# Design review: a helical minibinder against a Neptunomonas DsrE family protein

The starting design was an 84-residue, three-helix minibinder that laid its first and third helices against a DsrE family protein from Neptunomonas. All structures and outcomes here came from computational prediction and assessment of the interface, not from measurement.

Target sequence: MSLTPTKADKSILIIISKSAYQSPTIKEALDIALTCAAFEQVISVLLTDHSVLALLPNQSPLAIGQKAINKQLAALPMYDIESLYIESHAESHLAPHQSVIPNSLIYVDDKEIADLIRSHDIVLRF

Starting design: SGRRLAEVLFALAARLFAYLARIAAEPGLPEKDAVIRLYREVNAAYVREYDGLDDEDDLRELARRYRSAMGSIAADLLEVLGRQ

A model of the two together, with the target as the first chain:
């Protein structure tokens, strides 16, 4: 007898706004994203505010945790999370470093962020 | 192997639901507790079925069904948490 509950056909947007400097929130949010994607959930990830700093190289206060975060970020495409959405204000800081960032970045302005939120069934903020 | 795949998925689900239970805004939230109970009951049923299987095709099918079932339960829990 199969024990298969009804599959939810829902899309999930994970918004991360806090840096790893003061909290393990980004590490937890990325772990949730990867694990849910491993369980066949449709996941999109948006980095805003201080969380975008996780993409920059040589972040001294975050150095101990950054290796684990880098591995999580690099794993996202293998789970069909092929791009990261980034608030557009961060482009000037991140674009010079794109060659060392393993992810494809899609910069989104406030209107596009509102569209993202509206287009997903479930939105989680970290 | 199908056995290894099932065991990896059991471990990942346990880690995910432990994380989600910990990051909930408040212990004892009835909707969260109900979904956590559902996870435990469904997981126990799959572990019981797993214990009785030796065939690789059966183990791979169990892993596929488990992945789908746990995905649905996780989405339910995430929806409860997202309504905060």
């Amino acid at each position: 007898m199969s024990l298969t509950p009804t599959k939810a056909d829902k899309s999930i947007l994970i918004i991360i706004s806090k840096s790893a400097y003061q909290s393990p929130t980004i590490k937890e949010a990325l772990d949730i994203a990867l694990t849910c994607a491993a369980f066949e959930q449709v996941i999109s990830v948006l980095l805003t505010d201080h969380s975008v700093l996780a993409l920059l190289p040589n972040q001294s206060p975050l150095a101990i945790g950054q290796k684990a975060i880098n591995k999580q970020l690099a794993a996202l495409p293998m789970y069909d999370i092929e791009s990261l959405y980034i608030e557009s204000h961060a482009e000037s800081h991140l674009a010079p470093h794109q060659s060392v960032i393993p992810n494809s970045l899609i910069y989104v302005d406030d209107k596009e962020i509102a569209d993202l939120i509206r287009s997903h069934d479930i939105v989680l903020r970290f | 192997s199908g056995r290894r795949l099932a065991e990896v998925l059991f471990a990942l689900a346990a880690r995910l639901f432990a994380y989600l239970a910990r990051i909930a805004a408040e212990p004892g939230l009835p909707e969260k507790d109900a979904v956590i109970r559902l996870y435990r009951e469904v997981n126990a049923a799959y572990v019981r079925e797993y214990d009785g299987l030796d065939d690789e095709d059966d183990l791979r099918e169990l892993a596929r069904r488990y992945r789908s079932a746990m995905g649905s339960i996780a989405a339910d829990l995430l929806e409860v948490l997202g309504r905060q």

The binder's Leu9, Leu12, Ala13, Tyr66, Arg67 and Met70 surrounded the target's Phe39. Along helix 1, Leu16 covered a mostly nonpolar patch, while Arg15, Tyr19 and Arg22 met the acidic pair of target Glu28 and Asp31. On helix 3, Leu78 and Glu79 reached a target strand.

## Both contact helices and their margins

The variant R15P replaced an arginine that formed a salt bridge with target Asp31. Predicted affinity decreased sharply, and the binder could not be placed reliably. Proline removed the charge and probably disrupted helix 1 as well.

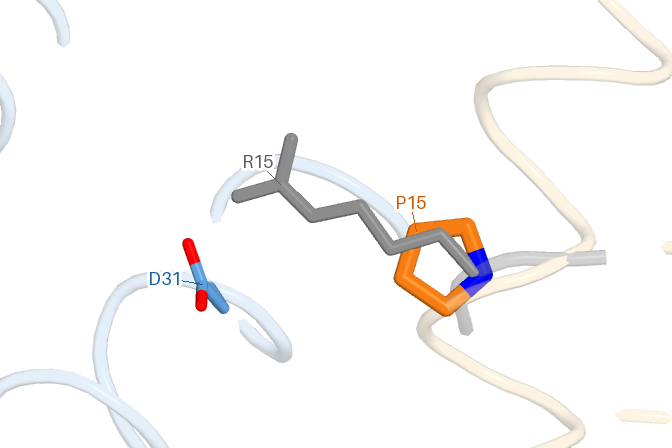
R15P is shown beside target Asp31, with the old side chain gray, the new one orange and the target residue blue. Here and below, any dashes link polar atoms that lie close in one sampled model; the text follows the consensus of the predictions, so the two can differ.

Y46E and L78F changed a helix 2 tyrosine with no lasting target contact and a leucine that rested on target Leu124. The pair was predicted to be harmful. Glu46 stayed off the target, while Phe78 touched target Ile12, Cys36, Ile122 and Leu124. That wider contact did not explain the loss, which could have come from either swap.

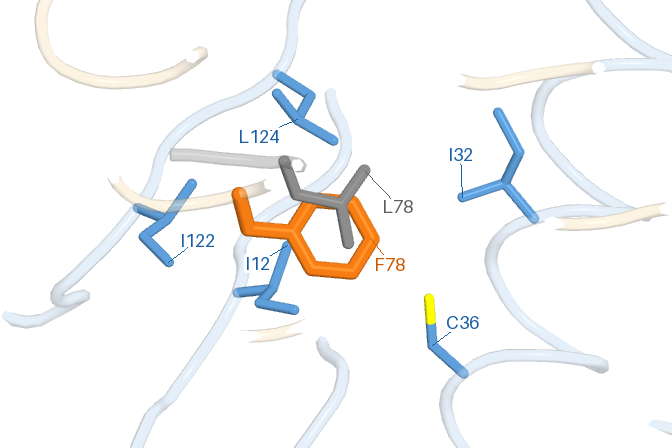
L78F is shown with target Ile12, Ile32, Cys36, Ile122 and Leu124.

S72I enlarged a serine that grazed target Lys7 and Gln41. It was predicted to weaken binding. Ile72 leaned on target Lys7 and binder Leu78 reached target Ile122, but binder Arg22 lost its salt bridge to target Glu28. The added bulk may have shifted the binder.

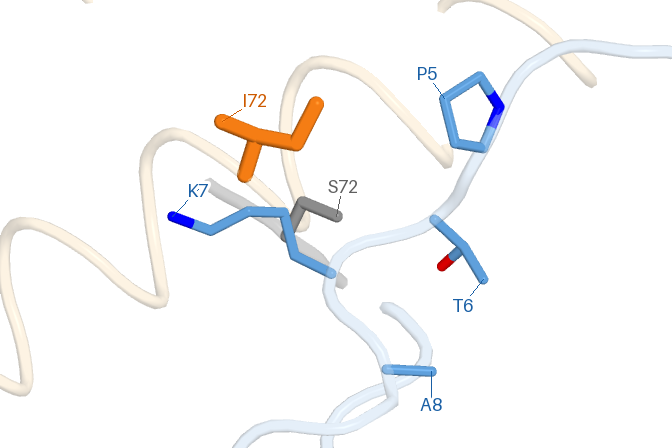
S72I is shown beside target Pro5 through Ala8.

I23N and R65T altered an isoleucine in light contact with target Ile32 and Phe126, and an arginine without a steady partner on the target. The calculation disfavored the variant. Neither new residue held a target contact; asparagine may have cost some nonpolar coverage or helix stability.

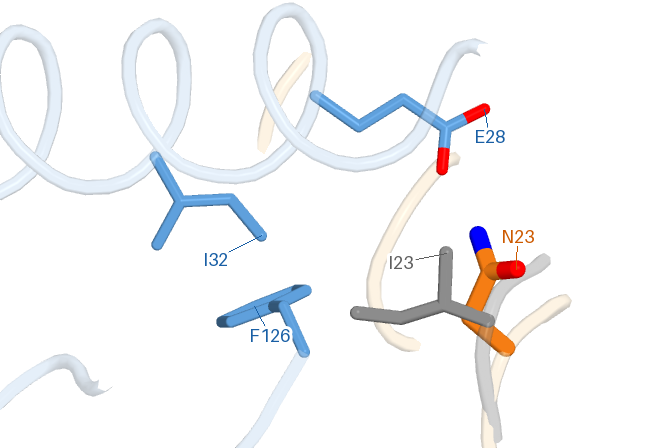
I23N is shown with target Glu28, Ile32 and Phe126.

## Around the target's Phe39

L16M changed the leucine lying against target Ile32, Thr35 and Cys36, and came with Y46R, away from the interface. The combination was predicted to be strongly deleterious, and no dependable binding arrangement emerged. Flexible methionine may have filled the patch less well, though its effect was not isolated.

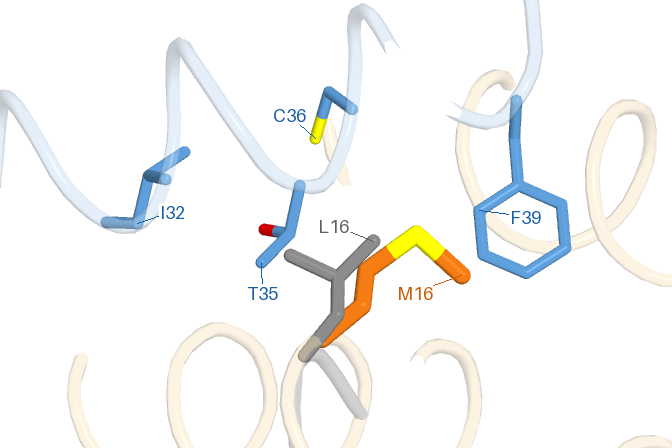
L16M is shown with target Ile32, Thr35, Cys36 and Phe39.

E49A and M70F replaced a glutamate with no regular target contact and a methionine bordering target Phe39. Predicted affinity fell steeply, leaving the binder's position uncertain. A rigid ring at position 70 plausibly crowded Phe39, although Ala49 could have contributed.

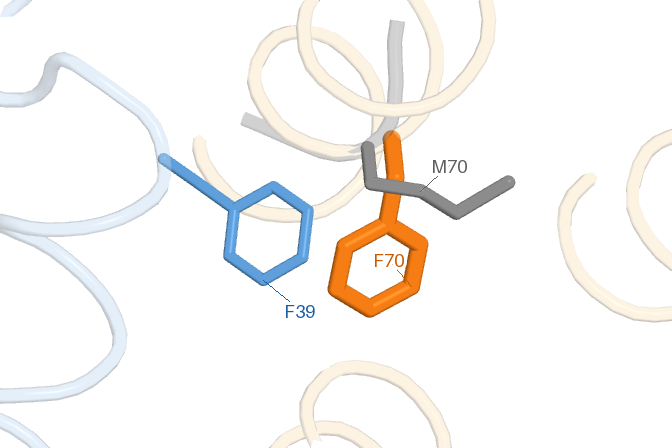
M70F is shown next to target Phe39.

L16N and R65N changed the leucine over target Ile32, Thr35 and Cys36, along with the unengaged arginine. This variant was predicted to be very harmful and yielded no trustworthy complex. A short, polar side chain on a nonpolar patch was the likelier cause.

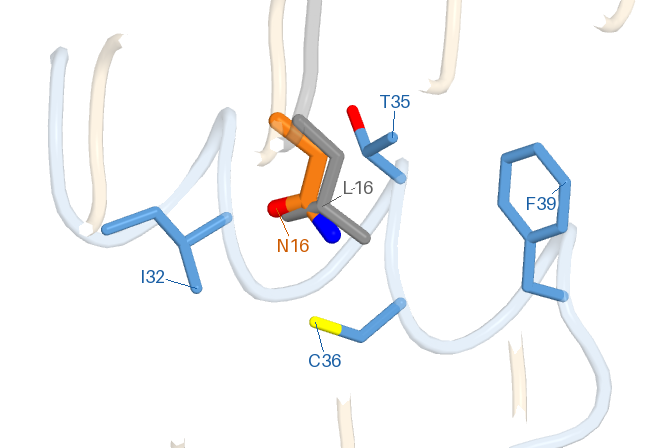
L16N is shown against target Ile32, Thr35, Cys36 and Phe39.

G71M added a side chain to the glycine whose backbone hydrogen-bonded to target Gln41. It was predicted to weaken binding greatly, and the binder had no settled placement. Helix 3 probably ran too close to the target here to accommodate a large residue.

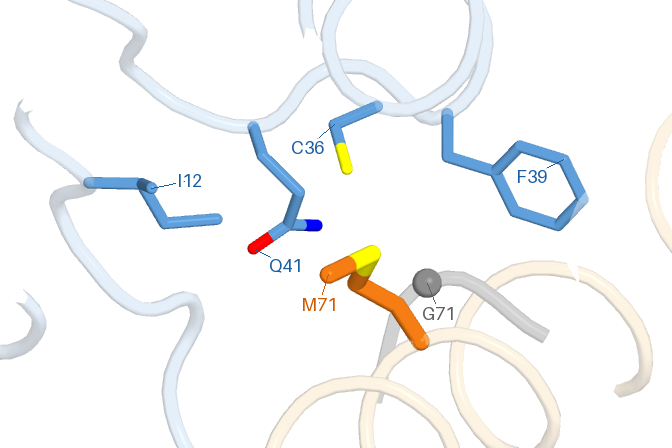
G71M is shown with target Ile12, Cys36, Phe39 and Gln41.

R67Y and G71F replaced the same glycine and an arginine that hydrogen-bonded to the backbone of target Ala38 while lying along Phe39 and Glu40. The calculation strongly disfavored the pair and gave no reliable complex. Losing that hydrogen bond, crowding at position 71, or both could have been responsible.

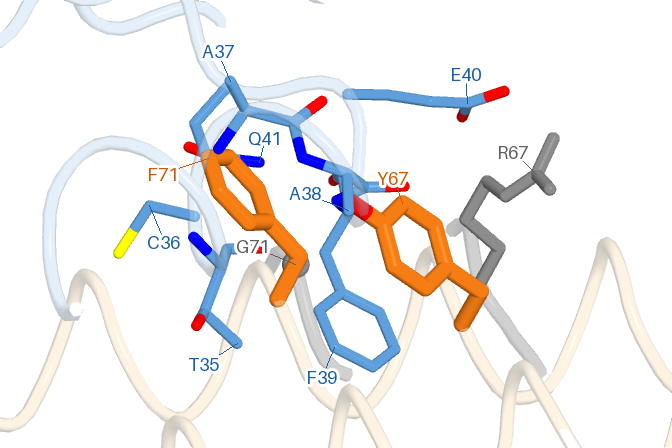
R67Y and G71F are laid onto the earlier design's pose, beside target Thr35 through Gln41.

## Along helices 3 and 1

R65H, on its own, changed the arginine that lacked a persistent target contact. It was predicted to be neutral and was not carried forward. His65 was equally unengaged, though binder Leu78 gained contact with target Ile122. This tolerance suggested, without proving, that I23N and L16N drove the losses in their pairs.

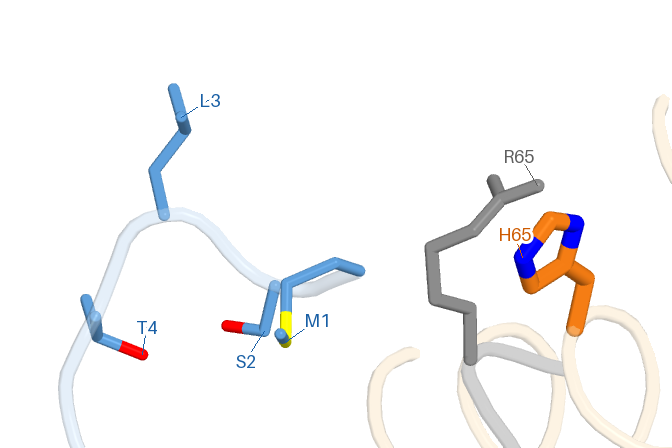
R65H is shown with target Met1 through Thr4.

R67W and L81F replaced the arginine beside target Ala38, Phe39 and Glu40, and a leucine that brushed target Leu124. Predicted affinity decreased greatly, with no clear docking position. Both aromatic swaps at position 67 may have sacrificed the hydrogen bond to the target backbone, but neither was tested alone.

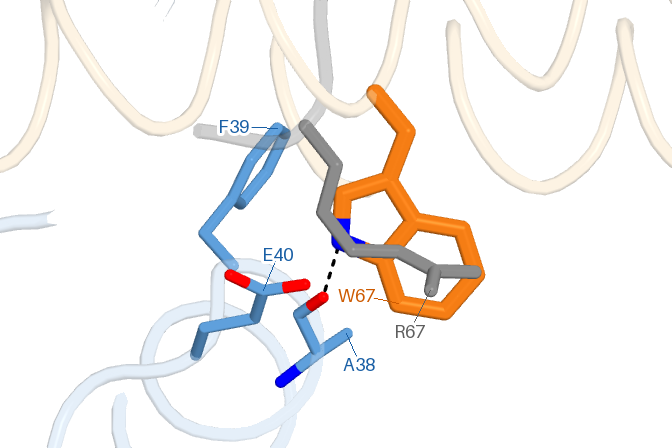
R67W is shown with target Ala38, Phe39 and Glu40.

A13W put tryptophan in place of an alanine that sat against target Phe39. It was predicted to be highly deleterious, and the complex became uncertain. The indole probably took up space that the target's ring needed.

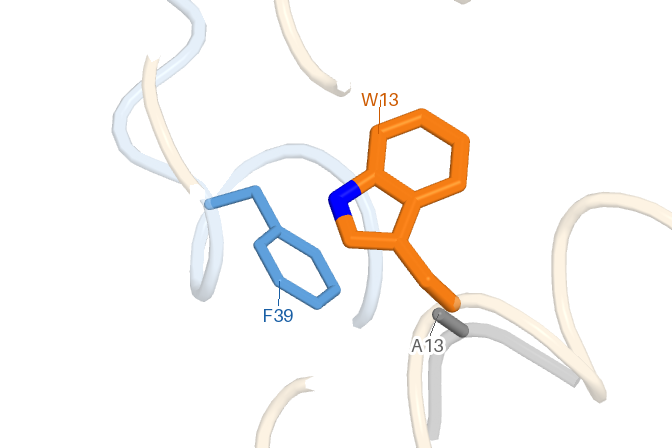
A13W is shown beside target Phe39.

L16V shortened the leucine covering target Ile32, Thr35 and Cys36. Binding was predicted to weaken drastically, and no credible placement remained. Hydrophobicity alone was apparently insufficient: valine has less reach, and its beta branching suits helices poorly.

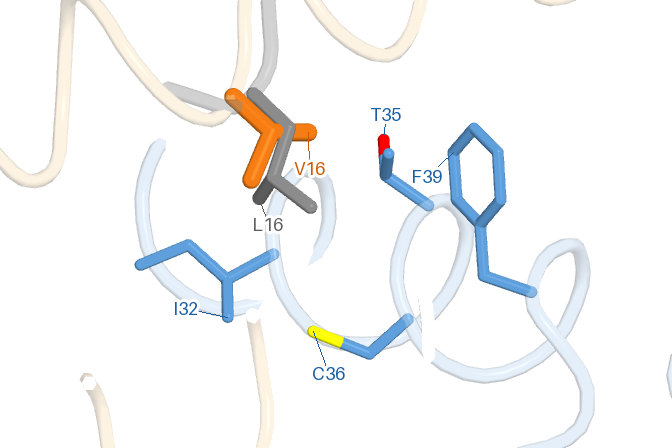
L16V is shown near target Ile32, Thr35, Cys36 and Phe39.

A69L enlarged a helix 3 alanine that had no consistent contact with the target. The swap was predicted to be harmful. Leu69 made no steady contact either, so the contacts left this result unexplained.

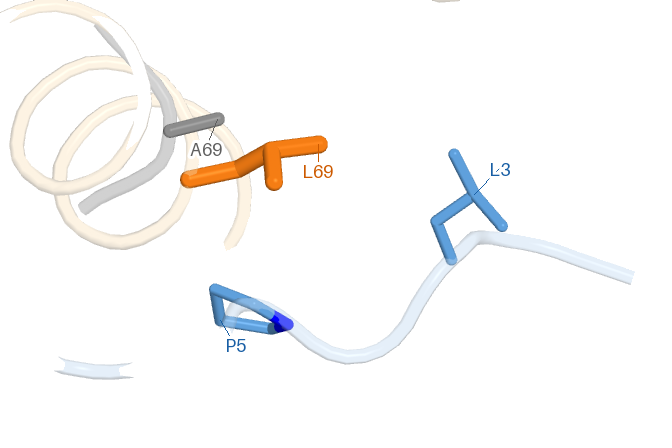
A69L is shown with target Leu3 and Pro5.

L16Q placed an amide where leucine met target Ile32, Thr35 and Cys36. The calculation heavily disfavored it and could not seat the binder with confidence. Together with the methionine, asparagine and valine variants, this implied a need for both leucine's shape and its nonpolar character.

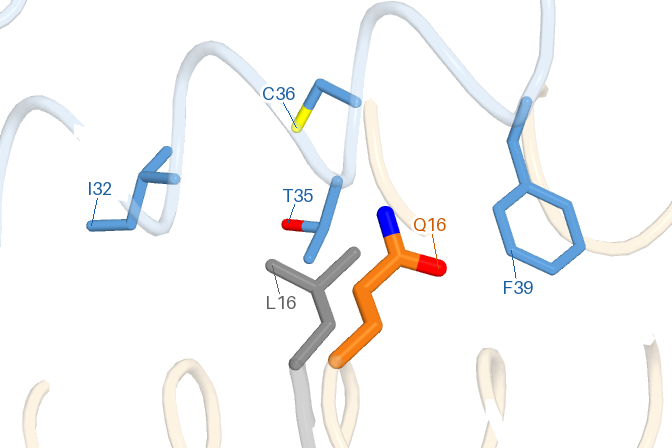
L16Q is shown facing target Ile32, Thr35, Cys36 and Phe39.

## The interface rim and the acidic patch

P27R and S72A replaced a proline at the end of helix 1, with no lasting target contact, and the serine that skimmed target Lys7 and Gln41. Predicted affinity increased greatly, and this variant replaced the starting design as the current lead. Arg27 lightly touched target Arg125, Ala72 brushed target Pro5, and binder Leu78 gained contact with target Cys36. These modest contacts hardly accounted for so large a gain. Alanine may have steadied helix 3, and removing proline may have let helix 1 adjust, but neither swap could be credited separately.

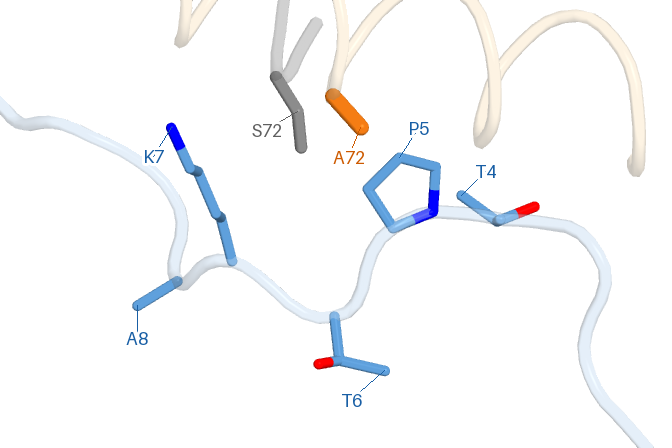
S72A is shown beside target Thr4 through Ala8.

On that background, I23Y and G71F changed an isoleucine now resting on target Phe126 and the glycine bonded to target Gln41. The pair was predicted to be very harmful. Tyr23 hydrogen-bonded to target Glu28 and touched Ile32 and Phe126, while Phe71 met target Lys10, Ile12 and Gln41. Binder Arg67 traded its bond to target Ala38 for a salt bridge with Glu40, and binder Leu78 gained strand contacts. However, binder Leu16 lost target Cys36 and binder Met70 lost target Phe39. Bulk at position 71 probably pried the central interface apart, consistent with the earlier swaps there.

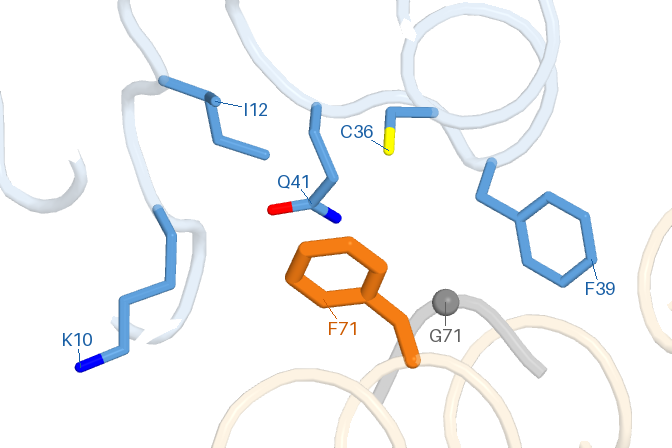
G71F is shown with target Lys10, Ile12, Cys36, Phe39 and Gln41.

Y19R replaced a tyrosine that, in the current lead, lay against target Glu28, Asp31 and Ile32 and hydrogen-bonded to Asp31. It was predicted to strengthen binding and was carried forward. Arg19 formed salt bridges with both acids and kept contact with Ile32. Binder Leu20 also reached target Ile32, and binder Glu79 met target Ile122. Arginine likely suited this spot because its charged tip complemented the acids while its aliphatic stem preserved the packing.

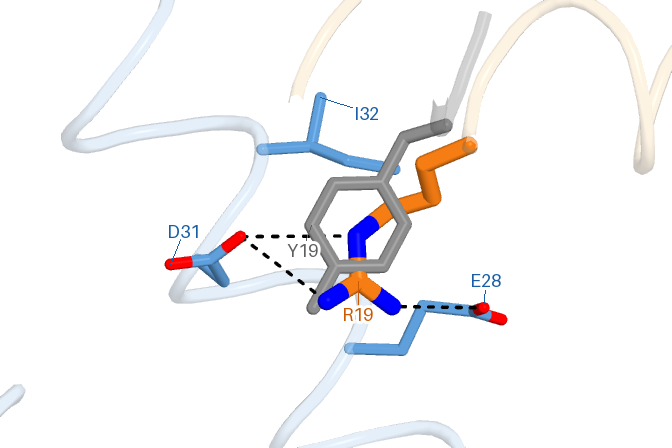
Y19R is shown with target Glu28, Asp31 and Ile32.

R15K and A75H changed the arginine paired with target Asp31 and an alanine that just reached target Gln41 and Ile122. The variant was predicted to be neutral, so the current lead stood. Lys15 kept the salt bridge. His75 lay against target Lys10, Ile12, Gln41 and Ile122 and hydrogen-bonded to Gln41, but binder Glu79 lost its salt bridge to Lys10. The gains and losses may have cancelled.

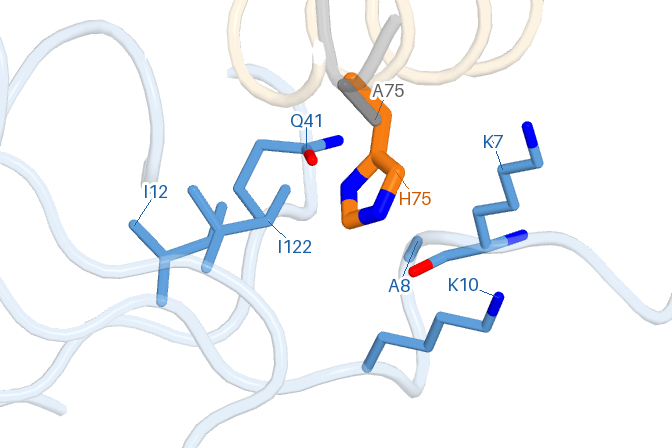
A75H is shown with target residues including Lys10, Ile12, Gln41 and Ile122.

## The whole interface

The best design overall carried Y19R, P27R and S72A, and was predicted to bind far more strongly than the start. Its interface was modelled with confidence and included a hydrogen bond from binder Arg27 to the backbone of target Arg125.

Final design: SGRRLAEVLFALAARLFARLARIAAERGLPEKDAVIRLYREVNAAYVREYDGLDDEDDLRELARRYRSAMGAIAADLLEVLGRQ

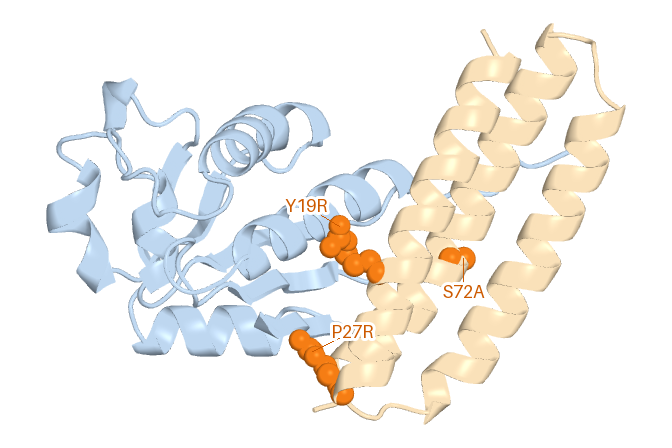
The final complex is shown with the target pale blue, the binder pale orange and the side chains that differ from the start as orange spheres.

The predictions favored a snug enclosure for target Phe39, built from binder Leu9, Leu12, Ala13, Tyr66, Arg67 and Met70. Single swaps gave the clearest support for keeping a small residue at binder position 13, leucine at 16 and glycine at 71. Opposite target Glu28 and Asp31, the favored design placed positive side chains at 15, 19 and 22, with lysine apparently tolerated at 15. At the margins, it combined Arg27 with Ala72, kept Leu78 on nonpolar surface and paired Glu79 with target Lys10.

The predictions disfavored proline at binder position 15, polar or shorter residues at 16, bulk at 13 or 71, leucine at 69 and isoleucine at 72. Aromatic residues at 67, 70 and 78 were also disfavored, though only tested alongside other swaps. Extra contacts at the rim were not worth disturbing the close fit around target Phe39.